Side-chain swaps in an antibody against a putative pyridoxamine 5'-phosphate oxidase domain

The target was a protein containing a putative pyridoxamine 5'-phosphate oxidase domain. Its site centred on a helix with both charged and hydrophobic side chains, flanked by loops and a few strand residues. Nothing here was measured: the structures were predicted, and every binding outcome was inferred from them.

Target sequence: MPQMIIPDELKKIFEKVDSVVFETAGKEGNQNAVQVFWKKVLNDKTVLLIGDFTKLNEKDLIEDRDVRISYWDPEEEKGYQIKGIGRYHTDGSIYEVGRRIMISKSKKPDSAPEGVIEVIVTGIYIMRPGPCYYRR

Starting antibody Fv: VH: QVQLVQSGAEVKKPGASVKVSCKASGYNFATYFYNWVRQAPGQGLEWMGWIHPYTGEKNYAQKVQGRVTMTADTSTSTAYMDLRSLRSDDTAVYYCAREDVPTGSNGMDVWGQGTTVTVSS VL: DIVMTQTPLSLSVTPGQPASISCKSSQSLLYKRGNTRLYWYLQKPGQPPQLLIYKASNRFSGVPDRFSGSGSGTDFTLKISRVEAEDVGIYYCMQNLALSFTFGQGTKVEIK

Here is the predicted structure of the unmutated complex.
């Protein structure tokens, strides 16, 4: 899947919203979605999600890496969905980047997320209420 | 071999800027964190900041916040530290150091040779 | 910032005798169970610093086993079981738990 450039407006909205919903593609287990409060746009193609993903099936995080991130802009009343390839980190350099982001936002130096998901963006969709023929 | 090689000594006047380079060889540059640490004559070590080249994430010491910019060029495996509005108390040896996060030690395990920056009128 | 305080600041040792350096942090450096963000560096005369101990108690590759680190929470110790001439220099503790890293003041070790 080719990478996509995240538009500047979507980067701003992603950073502004309080939380996003992260979904895996798998069907096993009871839960395939979690709410994520710590997140950051790293660059034009990559976002990080920082938190506790232990409620999700670990096989879905490691083997079936197709993921989605959904969030809502209350001002424009639009839904956004980012699709991508997720890479799950519980140690190493990307995990440490996520830990430092969490410390920066929480102001607590002993903060330790359970994990960090690196999402390489492959698709961006804008969803609006109403009939499909109004959509672009 | 794994090494960090820094640019040569600099003599500057107050108010000028200095940009120190730190070139890595022998390993995958972008996956490590890089720290800048300085040492004024006869003084201890003072941490200035870190950068992660792959993600661009960085953090600066409060004392130099607003005057320092740390960058990295992954195509040349080189980290940079640009210190502006130099003062006489910026006279120091400036070290770059690799922070070994990929193996999990998180220690500064490889250091450059140091760059002497002298600020005098 | 997390303040790191070393004692003593200077230590003069007869060759072959032990040496001990204390480092105290202004807050706990424990990050996860078994993961304490405390480090020891040695700066020999005229050289850059070199890593000795990572995560409080682990010797870095190539460091002689006469060096050992211990401690947890806020109180840490570096011990040299038998000081040799090549051990002369300034020893620093450092924390990287916080976003801003901090060093102790340094402990100069010299031979009597």
């Amino acid at each position: 899947m080719p990478q996509m450039i995240i538009p500047d407006e979507l980067k701003k909205i992603f950073e502004k919203v309080d939380s996003v919903v992260f979904e895996t593609a798998g069907k096993e287990g009871n839960q395939n979605a979690v709410q994520v409060f710590w997140k950051k746009v790293l660059n034009d193609k990559t976002v990080l999600l920082i938190g506790d993903f232990t409620k999700l099936n670990e096989k879905d995080l490691i083997e079936d890496r197709d993921v989605r991130i959904s969030y809502w802009d209350p001002e424009e009343e639009k839904g956004y969905q980012i699709k991508g390839i997720g890479r799950y980190h519980t140690d190493g350099s990307i995990y440490e980047v996520g830990r430092r982001i969490m410390i920066s936002k929480s102001k607590k130096p002993d903060s330790a997320p359970e994990g960090v998901i690196e999402v390489i963006v492959t698709g961006i969709y804008i969803m609006r209420p109403g009939p499909c023929y109004y959509r672009r | 071999q794994v090494q960090l090689v820094q640019s040569g000594a600099e003599v500057k006047k107050p108010g000028a800027s200095v940009k120190v380079s730190c070139k890595a060889s022998g390993y995958n540059f972008a996956t490590y964190f890089y720290n800048w640490v300085r040492q004024a004559p006869g003084q201890g070590l003072e941490w200035m900041g870190w950068i992660h080249p792959y993600t661009g994430e960085k953090n600066y010491a409060q004392k130099v916040q607003g005057r320092v910019t740390m960058t990295a060029d992954t195509s040349t495996s080189t980290a940079y530290m640009d210190l502006r509005s130099l003062r006489s108390d910026d006279t120091a040896v400036y070290y770059c150091a690799r922070e070994d996060v990929p193996t999990g030690s998180n220690g500064m395990d490889v250091w450059g040779q140091g760059t002497t920056v002298t600020v005098s009128s | 910032d997390i303040v790191m305080t070393q004692t003593p600041l200077s230590l003069s040792v007869t060759p072959g005798q032990p040496a001990s350096i204390s480092c105290k942090s202004s807050q706990s450096l424990l990050y996860k169970r078994g993961n304490t963000r405390l480090y020891w560096y040695l700066q020999k005369p005229g050289q850059p610093p070199q890593l000795l101990i990572y995560k409080a108690s682990n010797r870095f590759s190539g460091v002689p086993d006469r060096f050992s680190g211990s401690g947890s929470g806020t109180d840490f110790t570096l011990k040299i079981s038998r000081v040799e001439a090549e051990d002369v220099g300034i020893y620093y503790c450092m924390q990287n738990l916080a976003l801003s890293f901090t060093f102790g003041q340094g402990t100069k070790v010299e031979i009597k």

Numbering is sequential along each chain. At the start, the heavy chain covered target Ser93, Ile94, Glu96 and Val97, while the light chain met target Arg99, Ile103 and the loop around Ala112. Both chains surrounded target Arg100. Each trial was compared with the working design, meaning the best so far.

Trial 1 made the heavy-chain swap Tyr54Met, and computed binding held level. The tyrosine had rested against target Ile94 and hydrogen-bonded to Glu118, whereas methionine, lacking a hydroxyl, lay against Leu42. Either the old contacts mattered little or the new one compensated. The start remained the working design.

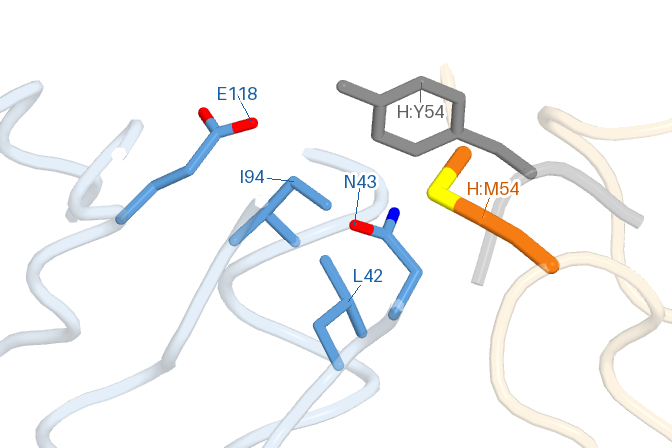
Heavy-chain Tyr54Met, with the old side chain gray, the new one orange, and target Leu42, Asn43, Ile94 and Glu118 blue. Dashes in these pictures mark polar contacts in a single prediction; the text goes by what most predictions agree on, which may be fewer bonds.

Trial 2 combined heavy-chain Phe33Leu with light-chain Tyr31Lys/Ala98Pro, and computed binding went down. Phenylalanine had spanned target Ser93, Glu96, Val97 and Arg100, but leucine only grazed the helix. The lysine touched target Asp110 in place of Arg99 and Ala112, and the proline met Arg100 and Ile103. Losing broad aromatic cover may have hurt, though no swap was isolated. All three were dropped.

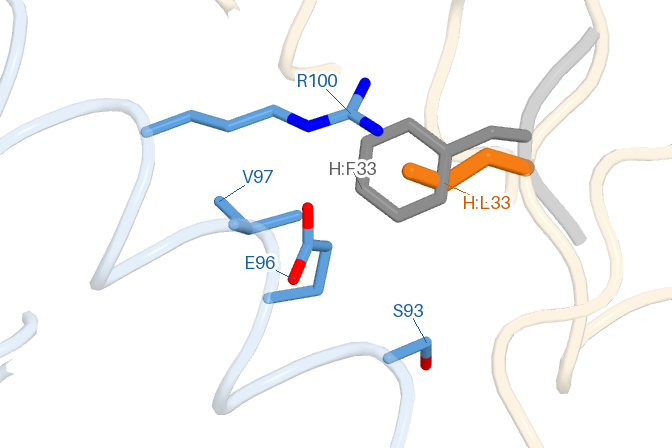
Heavy-chain Phe33Leu beside target Ser93, Glu96, Val97 and Arg100.

In trial 3, light-chain Lys32Ser/Arg37Asp sent computed binding up. Lysine's hydrogen bond to target Tyr95 gave way to serine's bonds with the backbone of Asp110 and Ala112. The aspartate made no lasting contact, giving up a salt bridge to target Glu96 but removing positive charge from beside Arg99 and Arg100. A closer loop fit or reduced repulsion could have helped. Both swaps entered the working design.

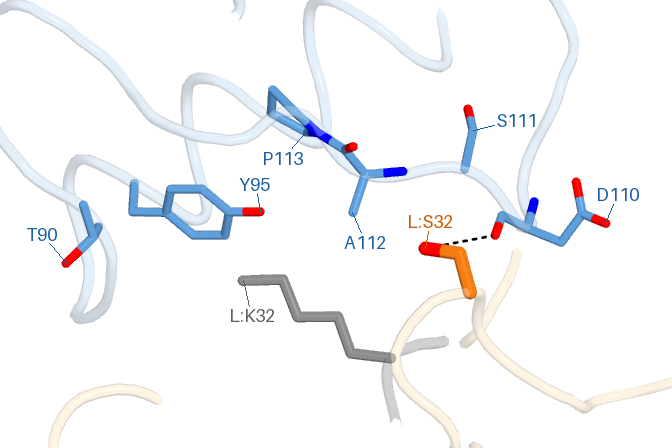
Light-chain Lys32Ser with target Tyr95, Asp110, Ser111 and Ala112.

Trial 4 tried light-chain Ser32Pro, which left computed binding about the same. Proline has neither a hydroxyl nor a backbone NH, and it lost serine's hydrogen bonds while nestling against target Asp110, Ser111 and Ala112. That packing perhaps made up the difference. Serine stayed.

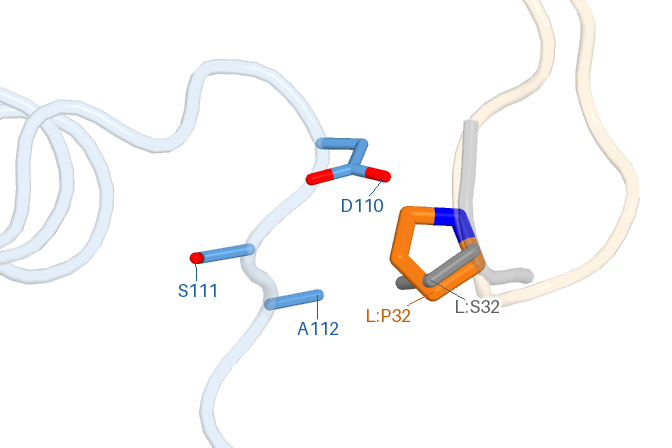
Light-chain Ser32Pro next to target Asp110, Ser111 and Ala112.

With heavy-chain Thr55Ser and light-chain Leu99His in trial 5, computed binding went down. Serine kept threonine's contacts with target Leu42 and Val97. Histidine still reached target Arg100 and Ser104 but lost Ile103, so a broken hydrophobic pairing was a plausible, unproven cause. Neither swap was kept.

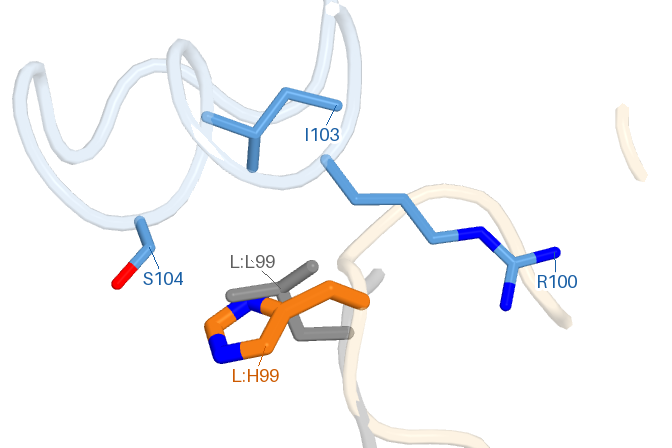
Light-chain Leu99His with target Arg100, Ile103 and Ser104.

Trial 6 introduced heavy-chain Phe33Met/Thr55Ile, and computed binding went down sharply. Methionine lost the ring's contact with target Ser93. Isoleucine added target Ile94 to Leu42 and Val97, while heavy-chain Tyr54 lost its hold on Ile94. The missing ring and the added bulk may both have disturbed the fit, and the pair was discarded.

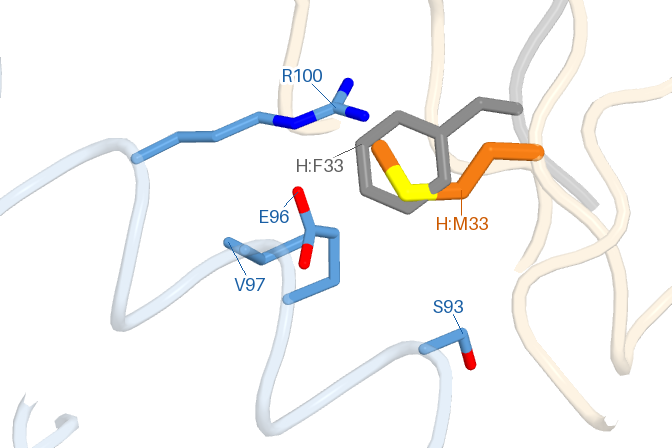
Heavy-chain Phe33Met alongside target Ser93, Glu96, Val97 and Arg100.

Trial 7 tested heavy-chain Thr55Ala alone, and computed binding went up. Alanine touched target Leu42 and Val97 just as threonine had, and heavy-chain Phe33 and His52 no longer leaned on target Ser93, so the contacts did not explain the gain. A small nonpolar group may simply have suited this hydrophobic patch. Alanine was carried forward.

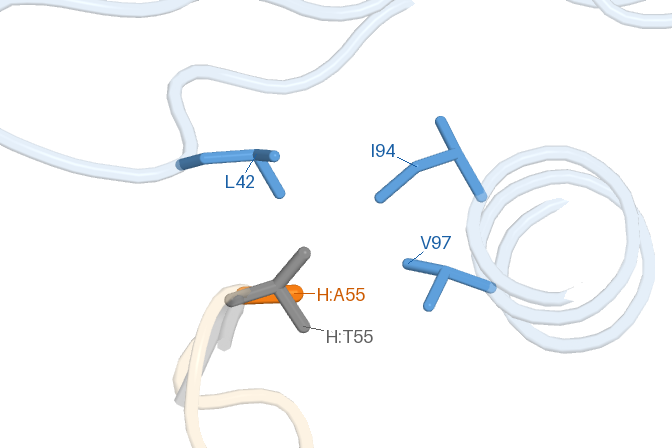
Heavy-chain Thr55Ala near target Leu42, Ile94 and Val97.

Trial 8 joined heavy-chain Pro102Val to light-chain Tyr31Asp/Asp37Arg. Computed binding went up. The new aspartate lay against target Asp110 and Ala112, hardly a charge match, where tyrosine had touched Arg99 and Ala112. The restored arginine bridged to target Glu96 again and pressed against Arg99 despite their like charges. Like the proline, the valine made no stable contact, but neighbouring heavy-chain Val101 gained a backbone hydrogen bond with target Ser93, perhaps because the loop was freer. No one swap could take the credit, and all three joined the working design.

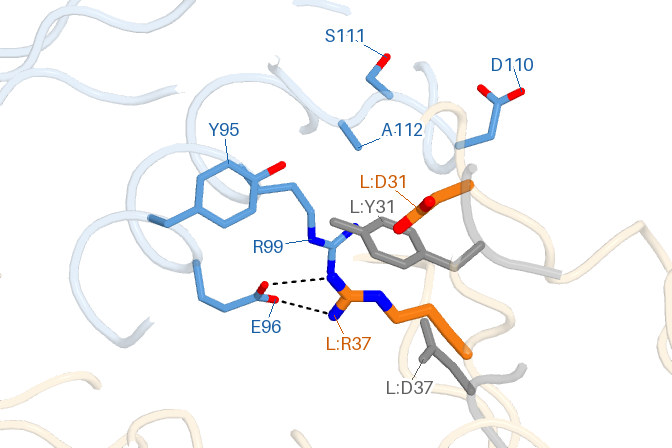
Light-chain Tyr31Asp/Asp37Arg with target Glu96, Arg99, Asp110 and Ala112.

After light-chain Arg33Met in trial 9, computed binding was essentially unchanged. Arginine had hydrogen-bonded to target Tyr95 and the backbone of Thr90 and Glu114, whereas methionine lay along Ala112, Pro113 and Glu114. Packing apparently substituted for polar bonds. Arginine was retained.

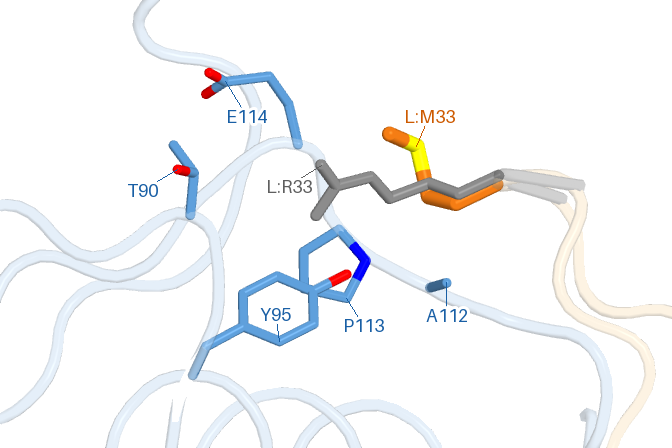
Light-chain Arg33Met among target Thr90, Tyr95, Ala112, Pro113 and Glu114.

Trial 10 paired heavy-chain Thr31Asp with light-chain Ser32Arg/Ser100Thr, and computed binding stayed flat. The aspartate kept threonine's backbone bond to target Ser93, and light-chain position 100 still had no settled contact. Arginine kept the backbone bond to target Asp110 and added a salt bridge there, but lost the bond to Ala112, possibly an even trade. None was adopted.

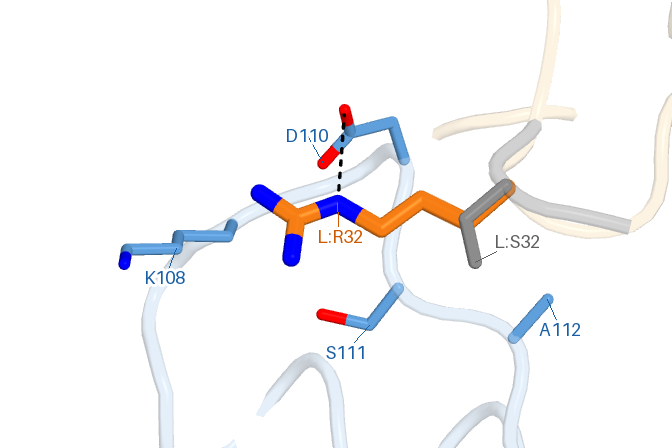
Light-chain Ser32Arg beside target Lys108, Asp110, Ser111 and Ala112.

Heavy-chain Phe33Tyr, in trial 11, made no real difference to computed binding. Both rings covered target Glu96, Val97 and Arg100, suggesting that the hydroxyl was tolerated but added nothing. Phenylalanine stayed.

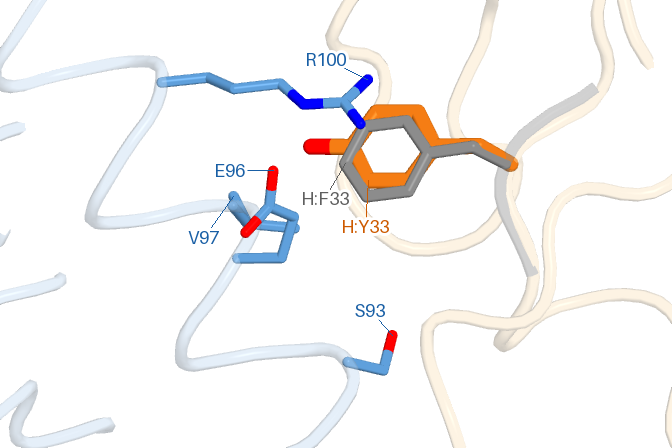
Heavy-chain Phe33Tyr with target Ser93, Glu96, Val97 and Arg100.

Trial 12 made the heavy-chain swap His52Arg, and computed binding went down. Arginine still touched target Val97 but lost histidine's hydrogen bond to Ser93. Heavy-chain Thr31 also let go of target Ser93, and heavy-chain Tyr54 of target Ile94 and Glu118. The longer side chain probably unsettled its neighbours, and it was rejected.

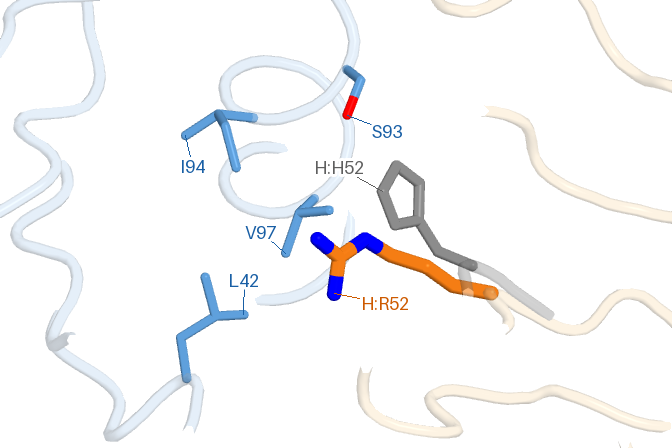
Heavy-chain His52Arg near target Leu42, Ser93, Ile94 and Val97.

In trial 13, heavy-chain Trp50Tyr/Glu99Trp/Val101Gln brought computed binding down. The tyrosine still met target Arg100, but the new tryptophan offered only packing where glutamate had formed a salt bridge with that arginine. Glutamine lost valine's backbone bond to target Ser93. These polar losses may have outweighed any relief of repulsion near target Glu96, though the swaps were not separated. The working design stood.

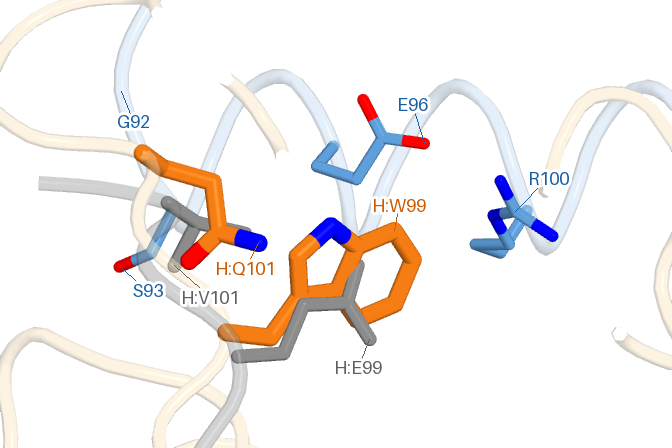
Heavy-chain Glu99Trp/Val101Gln with target Gly92, Ser93, Glu96 and Arg100.

Trial 14 combined heavy-chain Thr31Ser with light-chain Ser32Lys, and computed binding held steady. The new serine preserved the backbone bond to target Ser93, while lysine exchanged the bond to target Ala112 for a salt bridge with Asp110. Since lysine was the starting residue, light-chain Ser32 seemed dispensable in this background. Neither swap was taken up.

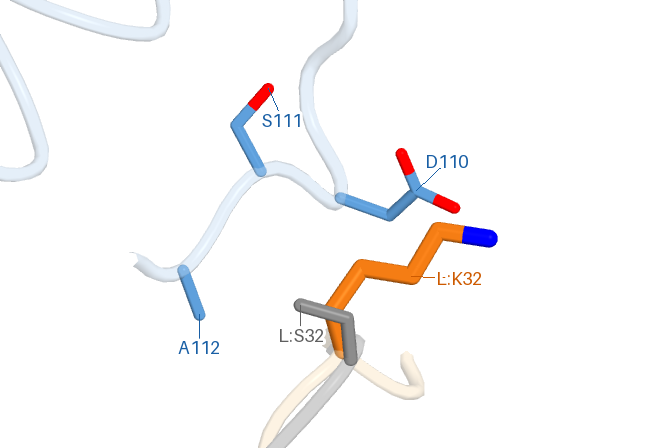
Light-chain Ser32Lys next to target Asp110, Ser111 and Ala112.

Trial 15 tested heavy-chain Ala55Leu, and computed binding went down. Leucine kept target Leu42 and Val97 and, like isoleucine earlier, reached Ile94, while heavy-chain Tyr54 lost target Ile94 and Glu118. Trial 1 had lost those tyrosine contacts without penalty, so crowding seemed the likelier cause. Alanine remained.

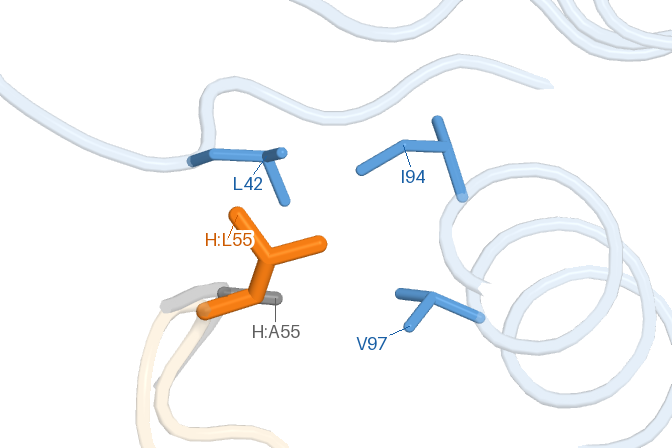
Heavy-chain Ala55Leu beside target Leu42, Ile94 and Val97.

The best design overall came from trial 8, with computed binding far above the start and a confidently predicted interface. It carried heavy-chain Thr55Ala/Pro102Val and light-chain Tyr31Asp/Lys32Ser, light-chain position 37 having returned to arginine.

Final sequence: VH: QVQLVQSGAEVKKPGASVKVSCKASGYNFATYFYNWVRQAPGQGLEWMGWIHPYAGEKNYAQKVQGRVTMTADTSTSTAYMDLRSLRSDDTAVYYCAREDVVTGSNGMDVWGQGTTVTVSS VL: DIVMTQTPLSLSVTPGQPASISCKSSQSLLDSRGNTRLYWYLQKPGQPPQLLIYKASNRFSGVPDRFSGSGSGTDFTLKISRVEAEDVGIYYCMQNLALSFTFGQGTKVEIK

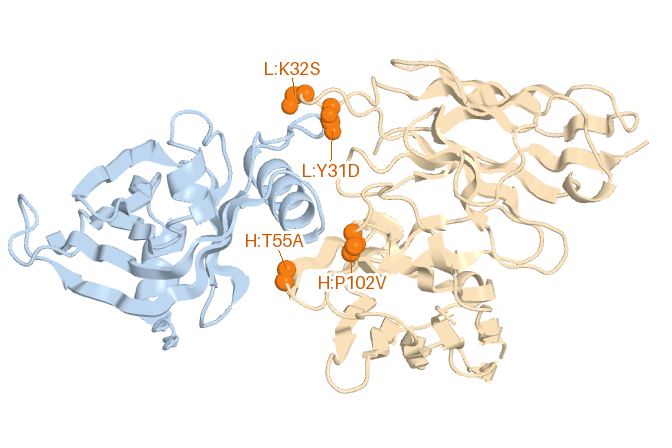
The whole final complex, with the target pale blue, the binder pale orange and side chains that differ from the start as orange spheres.

Taken together, the predictions favored a close fit along the target helix. Single swaps supported a small alanine at heavy-chain 55 against target Leu42 and Val97, histidine at heavy-chain 52 by target Ser93, and phenylalanine or tyrosine equally at heavy-chain 33. Combined swaps suggested, less firmly, keeping that ring, heavy-chain Glu99 opposite target Arg100, the backbone bond from heavy-chain Val101 to target Ser93, and light-chain Leu99 on target Ile103. Light-chain 32 and 33 tolerated different chemistries, and the preferred charge at light-chain 37 remained unsettled. The predictions argued against bulk at heavy-chain 55 and arginine at heavy-chain 52, and gave no apparent reward for an extra salt bridge to target Asp110.